Side-chain swaps in an antibody Fv against a Vibrio antibiotic biosynthesis monooxygenase

The starting design is an antibody Fv that sits across loops, strands and helices of a Vibrio antibiotic biosynthesis monooxygenase.

Target, possibly one domain of the protein: MTTLYVTAGLVLSSERPRQEVLAAMRQLTQATLTEPGCVSFEFLAHHADPSRFTLWERWDSEAALDAHYHKAHTRAYLSQGWTRIESLHKHYSLTSPEA

Starting Fv: VH: EVKLLESGGGLVKPGGSLKLSCTASGINIGYIELSWVRQIPEKRLEWVASILRSGKTHYPDSVAGRFTISRDNVRNILYLQMSSLRSEDTALYYCARLFVNNYWGQGTLVTVSS VL: DIVMTQAAFSNPVTLGTSASISCRSTKSLSISIGLAFLYWYLQKPGQSPQLLIYQLFFLASGVPNRFSSSGSGTDFTLRISRVEAEDVGVYYCAQDQFFLYTFGGGTKLEIK

Structure prediction before any mutation:
Amino acid sequence: MTTLYVTAGLVLSSERPRQEVLAAMRQLTQATLTEPGCVSFEFLAHHADPSRFTLWERWDSEAALDAHYHKAHTRAYLSQGWTRIESLHKHYSLTSPEA
Amino acid sequence: EVKLLESGGGLVKPGGSLKLSCTASGINIGYIELSWVRQIPEKRLEWVASILRSGKTHYPDSVAGRFTISRDNVRNILYLQMSSLRSEDTALYYCARLFVNNYWGQGTLVTVSS
Amino acid sequence: DIVMTQAAFSNPVTLGTSASISCRSTKSLSISIGLAFLYWYLQKPGQSPQLLIYQLFFLASGVPNRFSSSGSGTDFTLRISRVEAEDVGVYYCAQDQFFLYTFGGGTKLEIK
Repeated sequence: MTTLYVTAGLVLSSERPRQEVLAAMRQLTQATLTEPGCVSFEFLAHHADPSRFTLWERWDSEAALDAHYHKAHTRAYLSQGWTRIESLHKHYSLTSPEA
Repeated sequence: EVKLLESGGGLVKPGGSLKLSCTASGINIGYIELSWVRQIPEKRLEWVASILRSGKTHYPDSVAGRFTISRDNVRNILYLQMSSLRSEDTALYYCARLFVNNYWGQGTLVTVSS
Repeated sequence: DIVMTQAAFSNPVTLGTSASISCRSTKSLSISIGLAFLYWYLQKPGQSPQLLIYQLFFLASGVPNRFSSSGSGTDFTLRISRVEAEDVGVYYCAQDQFFLYTFGGGTKLEIK
């Protein structure tokens, strides 16, 4: 089983106040951490730009990540447009057979 | 009700400058990404500038260095400063939100001609 | 420099039947199964463009659920069930990866 690492670049895109977006992020994080195969899931605010975030994720498998995008809490978050995804990259560790 | 209204279009000679305005109501433009998109009639759409909530700006290579997007969050107005204009910049210019919400103005026509 | 390619015309359709409009990109736009950096816009005759679908899957507010989008990688399809006369117009796909938008050339929906 090869751990899947994911990084996503995000920006605030909602017309709602930043505090409401942060609450939505916390709700998504709380729900996502209960999913089978979620190893870690963390929104990181950029030091110099409070409107930008990096989402760092680790999953047991690509299937676990795919299942995450079908969860009701994930779809609800995305449909509201709280943040906009600039980029998303999937990685394996350099010690992984897939590397 | 969200409304976007462009103004400031007109006829200008090549090499000239023009500043477009987009007046917004029903929304605080300081909270959202807004963009300028242009269209030659019955031709394709072309994105030309965006300003993110943070104030960071993005441009395609075709206008980089010639166009500047900016905003006045107090007056709720989005701007496009265009310089070194060329005949290929002739188009109808829309201000718009391209993500989540369907907010588009009616456009303002810019004609670059001798 | 992601290029979006569309045919200029759809196959003509009869009112009340389904239509499909294709879009191809030069690079993968996939985020996950069922999500992508892909957008659909409609420009009705004499009107400004309007957002229909964002991130491949989500309908913009006020867009009826007879519109849907699917695809992955570089190949995407907009589907319109039960086409109505008001659906006439030009359909544009677009992508926004890295905050750099590019639009397809547009596909005109034709009704028999």

Numbering is sequential along each chain. H: and L: mark the binder's heavy and light chains, and unprefixed residues belong to the target. The structures are models, so every effect on binding described here is a prediction rather than a measurement.

The heavy chain covers the loop from Ser13 to Arg16. H:Glu33 and L:Asp96 form salt bridges with Arg84 on a nearby strand, while CDR-L1 and CDR-L2 lie against helical residues, including Tyr69 and Leu78. Each candidate is built on the running best and compared with it.

The first candidate, L:L35Q/L:F58L, is expected to reduce affinity. L:Leu35 rests on Tyr69 and Leu78, but the polar glutamine keeps only Tyr69. In CDR-L2, leucine retains Leu78 and Ser79 and gives up the phenylalanine's contact with Arg75. Thinner hydrophobic cover over these helices is a plausible cause, though either swap could be responsible.

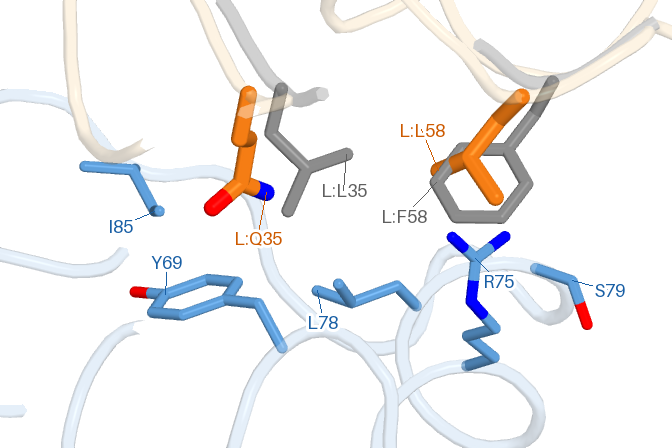
L:L35Q/L:F58L near Tyr69, Arg75, Leu78 and Ser79, with old side chains gray, new ones orange and target residues blue. Each close-up shows one of several predicted models, with close polar atoms joined by dashes; some don't hold up in repeat predictions, and the text doesn't count them.

With H:V100I/L:F98V, predicted affinity holds about steady. Isoleucine in CDR-H3 settles against Gln80, which valine only grazes. In CDR-L3, valine loses the phenylalanine's packing on Ser87 and its backbone hydrogen bond with Glu86. The gain and losses may offset each other.

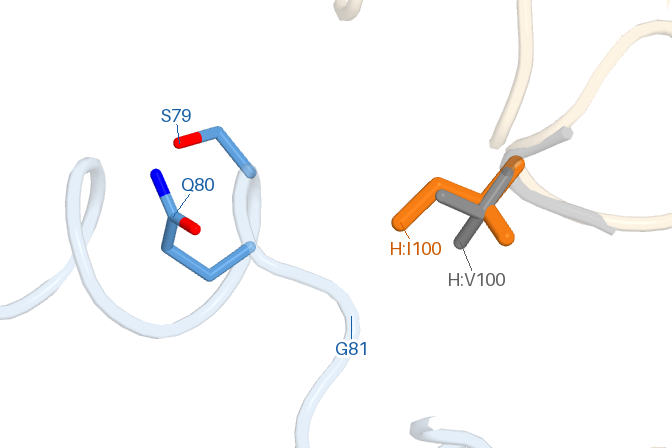
H:V100I beside Ser79, Gln80 and Gly81.

L:S32Y is predicted to bind about as well as the running best. The CDR-L1 serine touches only Tyr69, whereas tyrosine also reaches Leu65, Leu88 and Lys90. Contacts disappear elsewhere, including the L:Phe98 backbone bond to Glu86, so accommodating the ring may cost what it earns.

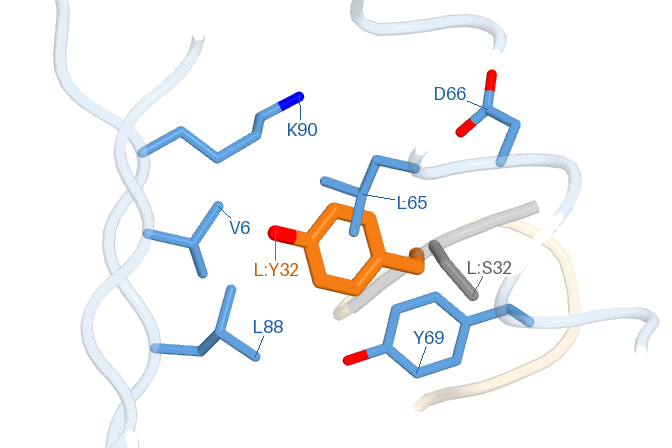
L:S32Y among Leu65, Tyr69, Leu88 and Lys90.

For L:F37Y/L:F58L, predicted affinity falls. L:Phe37 in CDR-L1 lies along the strand at Ile85, Glu86 and Ser87. Tyrosine trades that packing for a hydrogen bond to the Glu86 backbone, and L:Phe98 loses its hold on the same strand. L:Leu58 again misses Arg75. The new bond apparently cannot repay these losses.

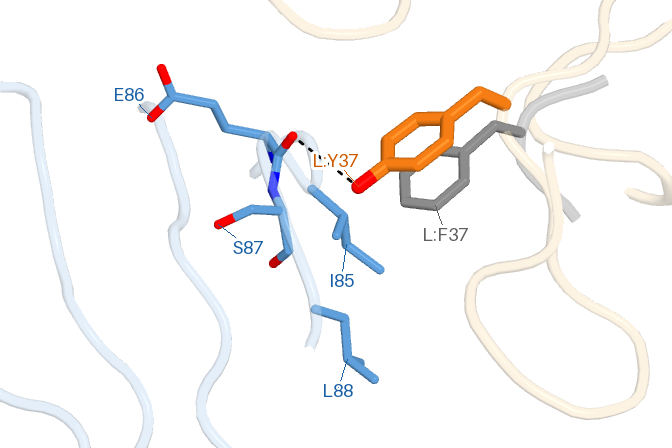
L:F37Y against the strand from Ile85 to Leu88.

H:E33V/H:S54Q is predicted to bind worse. Valine in CDR-H1 cannot replace the glutamate's salt bridge to Arg84. Glutamine in CDR-H2 leans on Asp49 and Ser51, which serine hardly reaches, and H:Arg97 gains a salt bridge with Glu15. Taking a countercharge from Arg84 is the likelier culprit, although it is not tested alone.

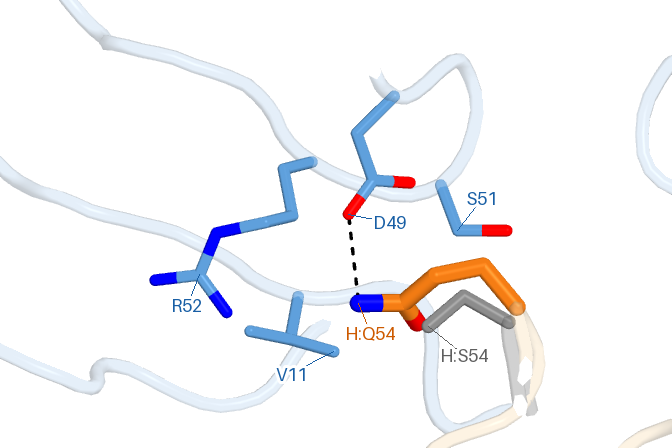
H:S54Q near Asp49, Ser51 and Arg52.

H:F99W/H:N101T, both in CDR-H3, leaves predicted affinity essentially unchanged. Tryptophan keeps the phenylalanine's contacts with Gly81 and Arg84 and exchanges Ser13 for Thr83, which looks like an even trade. Asparagine only brushes Glu15, so little is lost when threonine makes no lasting contact.

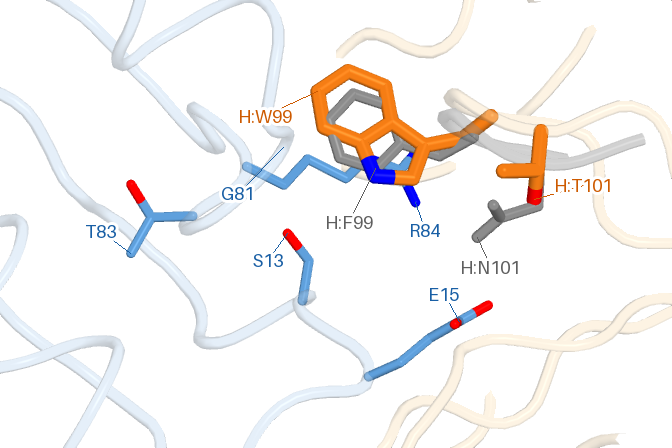
H:F99W/H:N101T with Ser13, Glu15, Gly81, Thr83 and Arg84.

H:N101K is expected to enhance affinity and is carried forward as the running best. Like asparagine, the lysine only skims Glu15, but nearby H:Arg97 now forms a salt bridge with that glutamate. The benefit may be indirect, or come from extra positive charge near an acidic side chain, since electrostatic attraction does not require close packing.

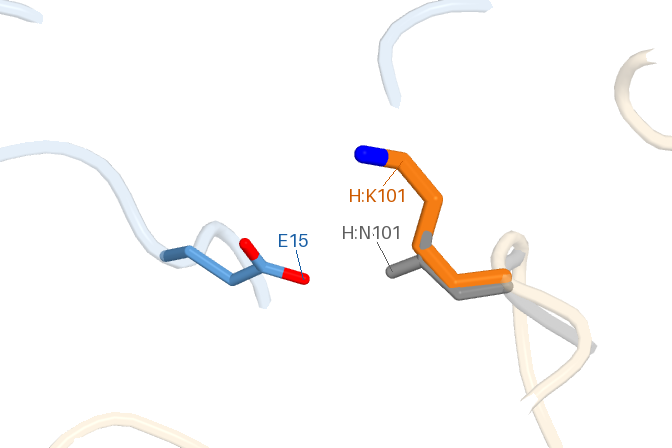
H:N101K near Glu15.

Predicted affinity hardly moves with L:F57I. The CDR-L2 phenylalanine lies against Arg75, and isoleucine nearly loses touch with it. Aromatic rings often pair well with arginine, but this pairing seems to contribute little.

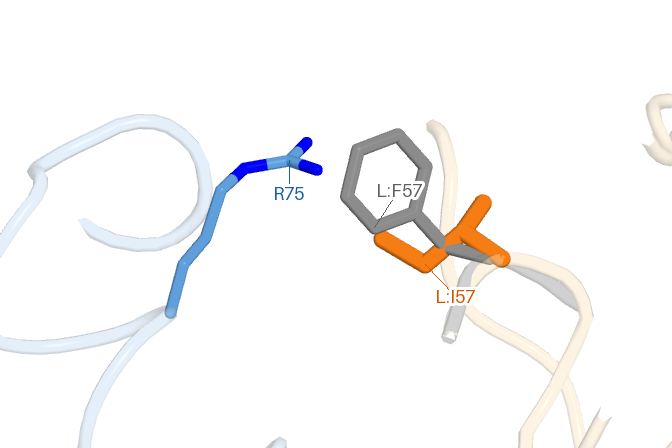
L:F57I beside Arg75.

H:V100Q/L:S32Y is predicted to bind much like the running best. Where valine makes only glancing contact, glutamine hydrogen-bonds to the backbone of Ser79 and Gln80 and packs against Gly81. Tyrosine again reaches beyond Tyr69, to Leu65 and Lys90, while L:Ile33 loses His70. Polar groups must shed water to form interface bonds, which may limit the return.

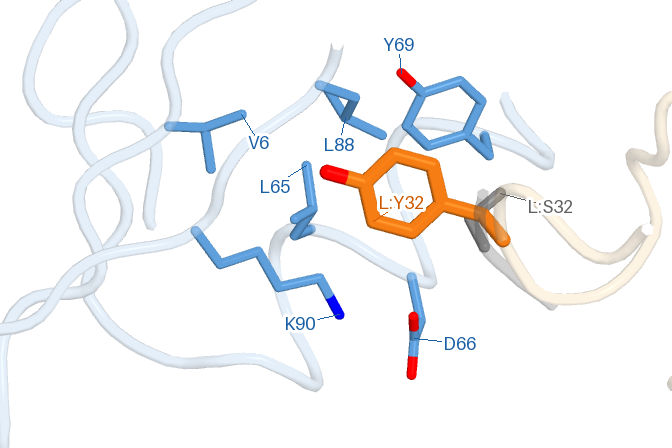
L:S32Y facing Leu65, Tyr69 and Lys90.

H:Y31K is expected to have little effect on affinity. In CDR-H1, lysine rests against Glu15 as tyrosine does, without forming a salt bridge. H:Tyr103 loses its hydrogen bond to Glu15, and L:Leu35 slips off Leu78. Evidently not every positive charge near this glutamate helps.

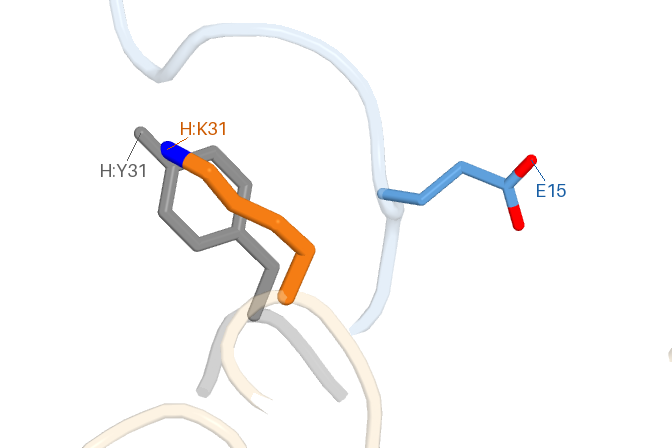
H:Y31K next to Glu15.

With H:E33S/L:Y54M, predicted affinity falls sharply. Serine gives up the Arg84 salt bridge and makes no stable target contact. Methionine still touches Ser79 but lacks the hydroxyl with which the framework tyrosine bonds to its backbone. The H:Tyr103 bond to Glu15 also goes. Losing polar anchors at separate sites probably explains the size of the drop, though their shares are unknown.

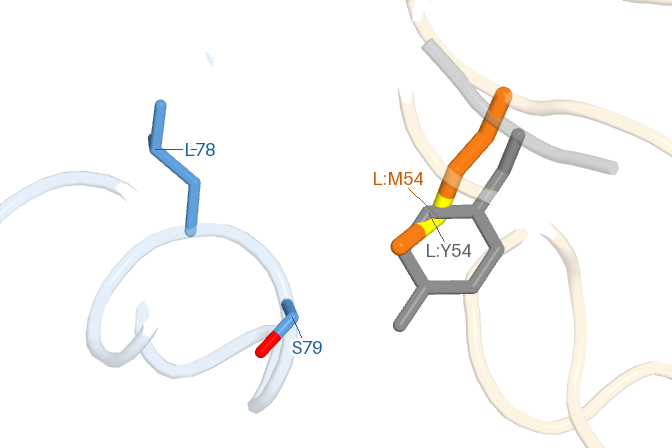
L:Y54M by Leu78 and Ser79.

Predicted affinity rises with H:L52E/L:S32M, and both swaps join the running best. The CDR-H2 leucine has no steady partner, whereas glutamate forms a salt bridge with Arg52, despite sitting near the like-charged Asp49. Methionine extends serine's Tyr69 contact to Leu65, Leu88 and Lys90. Tyrosine reaches these residues too without a gain, so the advantage may lie in methionine's flexibility, the new salt bridge, or both.

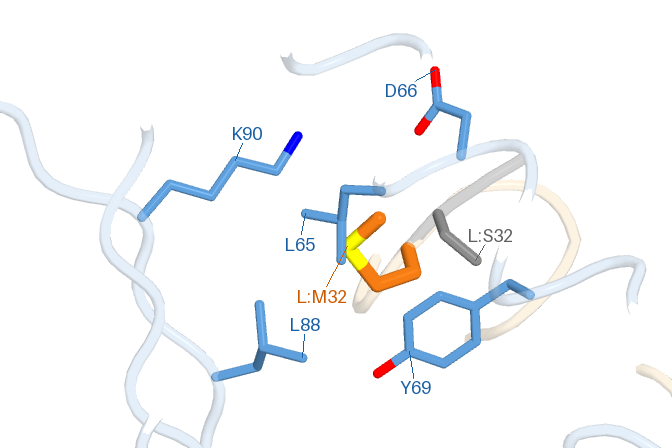
L:S32M among Leu65, Tyr69, Leu88 and Lys90.

L:M32S/L:G34S is expected to reduce affinity. Restoring serine at L:32 leaves only its Tyr69 contact. The serine replacing L:Gly34 adds hydrogen bonds to Asp66, but L:Ile33 loses His70 and H:Glu52 sits close to the acidic Glu86. This fits a useful role for methionine, although removing a glycine could also strain the loop.

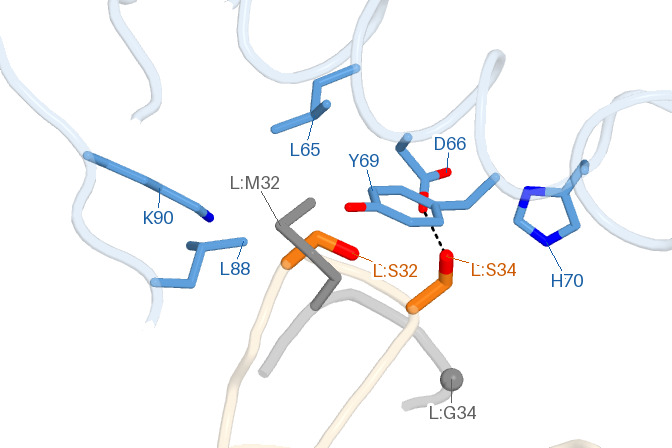
L:M32S/L:G34S near Leu65, Asp66, Tyr69, His70 and Leu88.

H:I27V/H:E52Y is predicted to bind worse. Valine in CDR-H1 preserves the isoleucine's contact with Glu15. Tyrosine packs against Arg84 and hydrogen-bonds to it, but forfeits the glutamate's salt bridge with Arg52. That bridge is the more evident loss, particularly with the positive H:Lys56 also near Arg52.

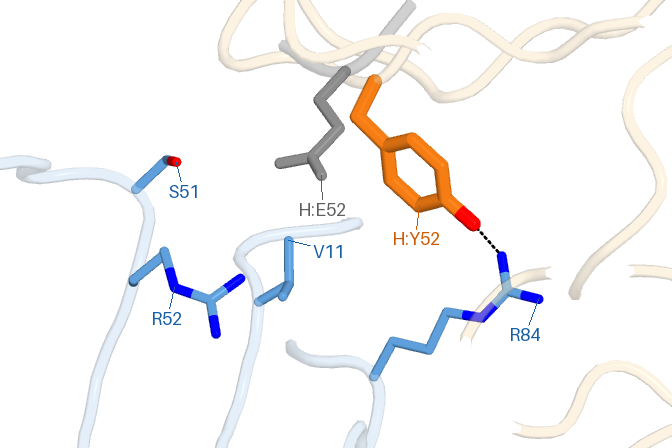
H:E52Y with Val11, Ser51, Arg52 and Arg84.

For L:L35V/L:F58L, predicted affinity falls. The shorter valine keeps Tyr69 but misses Leu78, as glutamine does, and L:Ile33 loses His70. In this running best L:Phe58 packs on just Leu78 and Ser79, and leucine keeps both. The contacts therefore point toward L:35, but L:F58L is common to three weaker candidates and cannot be cleared.

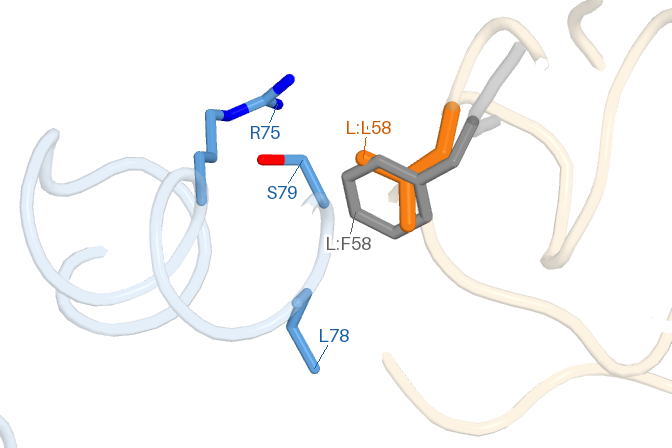
L:F58L against Arg75, Leu78 and Ser79.

L:I33V/L:F37W is expected to enhance affinity, and both swaps are kept. Valine maintains the isoleucine's contacts with Asp66 and His70. L:Phe37 by now packs only on Glu86, while tryptophan lies on Ser87 and hydrogen-bonds to the Ile85 backbone. Unlike tyrosine, the indole combines a backbone bond with packing. That may explain the gain, though valine could contribute too.

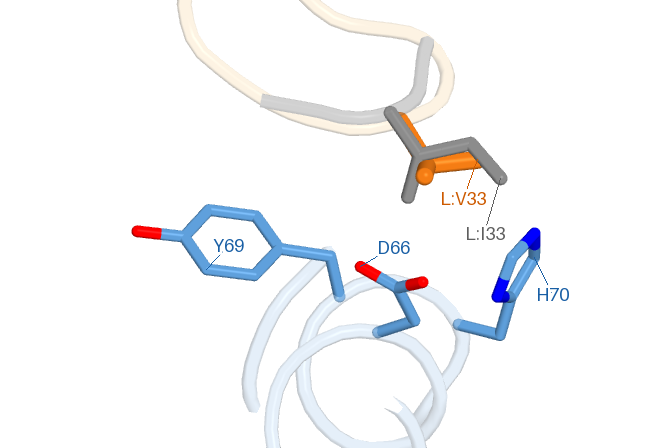
L:I33V beside Asp66, Tyr69 and His70.

The best design overall carries H:L52E/H:N101K/L:S32M/L:I33V/L:F37W. It is predicted to bind far better than the start, and its interface is modeled with confidence.

Final Fv: VH: EVKLLESGGGLVKPGGSLKLSCTASGINIGYIELSWVRQIPEKRLEWVASIERSGKTHYPDSVAGRFTISRDNVRNILYLQMSSLRSEDTALYYCARLFVKNYWGQGTLVTVSS VL: DIVMTQAAFSNPVTLGTSASISCRSTKSLSIMVGLAWLYWYLQKPGQSPQLLIYQLFFLASGVPNRFSSSGSGTDFTLRISRVEAEDVGVYYCAQDQFFLYTFGGGTKLEIK

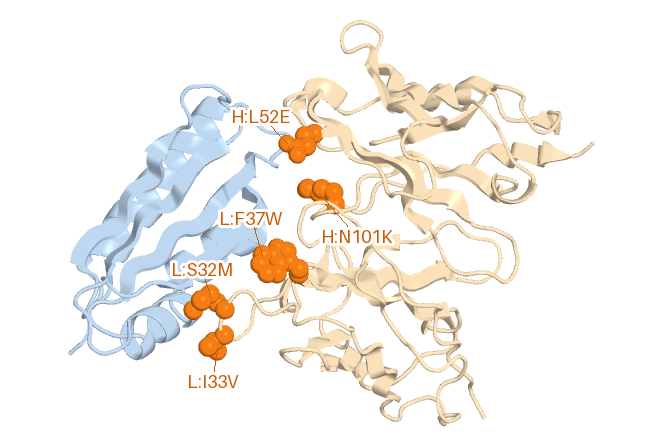
The whole final complex, with the target pale blue, the binder pale orange and side chains that differ from the start as orange spheres.

On this target, the predictions favor complementary charges. Arg84 calls for an acid at H:33, accompanied by L:Asp96 and L:Tyr101, and Arg52 for glutamate at H:52. Near Glu15, lysine at H:101 is the only swap that improves predicted affinity on its own, with H:Arg97 making the actual salt bridge. H:Arg53 and H:Arg97 also hold that loop's backbone, though neither is varied.

For the light chain, the models favor a flexible hydrophobic side chain at L:32 over Leu65, Tyr69 and Leu88, leucine at L:35 spanning Tyr69 and Leu78, and phenylalanine at L:58. Exposed backbone suits hydrogen-bonding aromatics, with tryptophan at L:37 for Ile85 and tyrosine at L:54 for Ser79. Most of these preferences are inferred from paired swaps. H:31, H:99, H:100 and L:57 appear more tolerant.

The predictions argue against removing the arginines' acidic partners, shrinking the hydrophobic cover on Leu78, or giving up packing just to gain a hydrogen bond.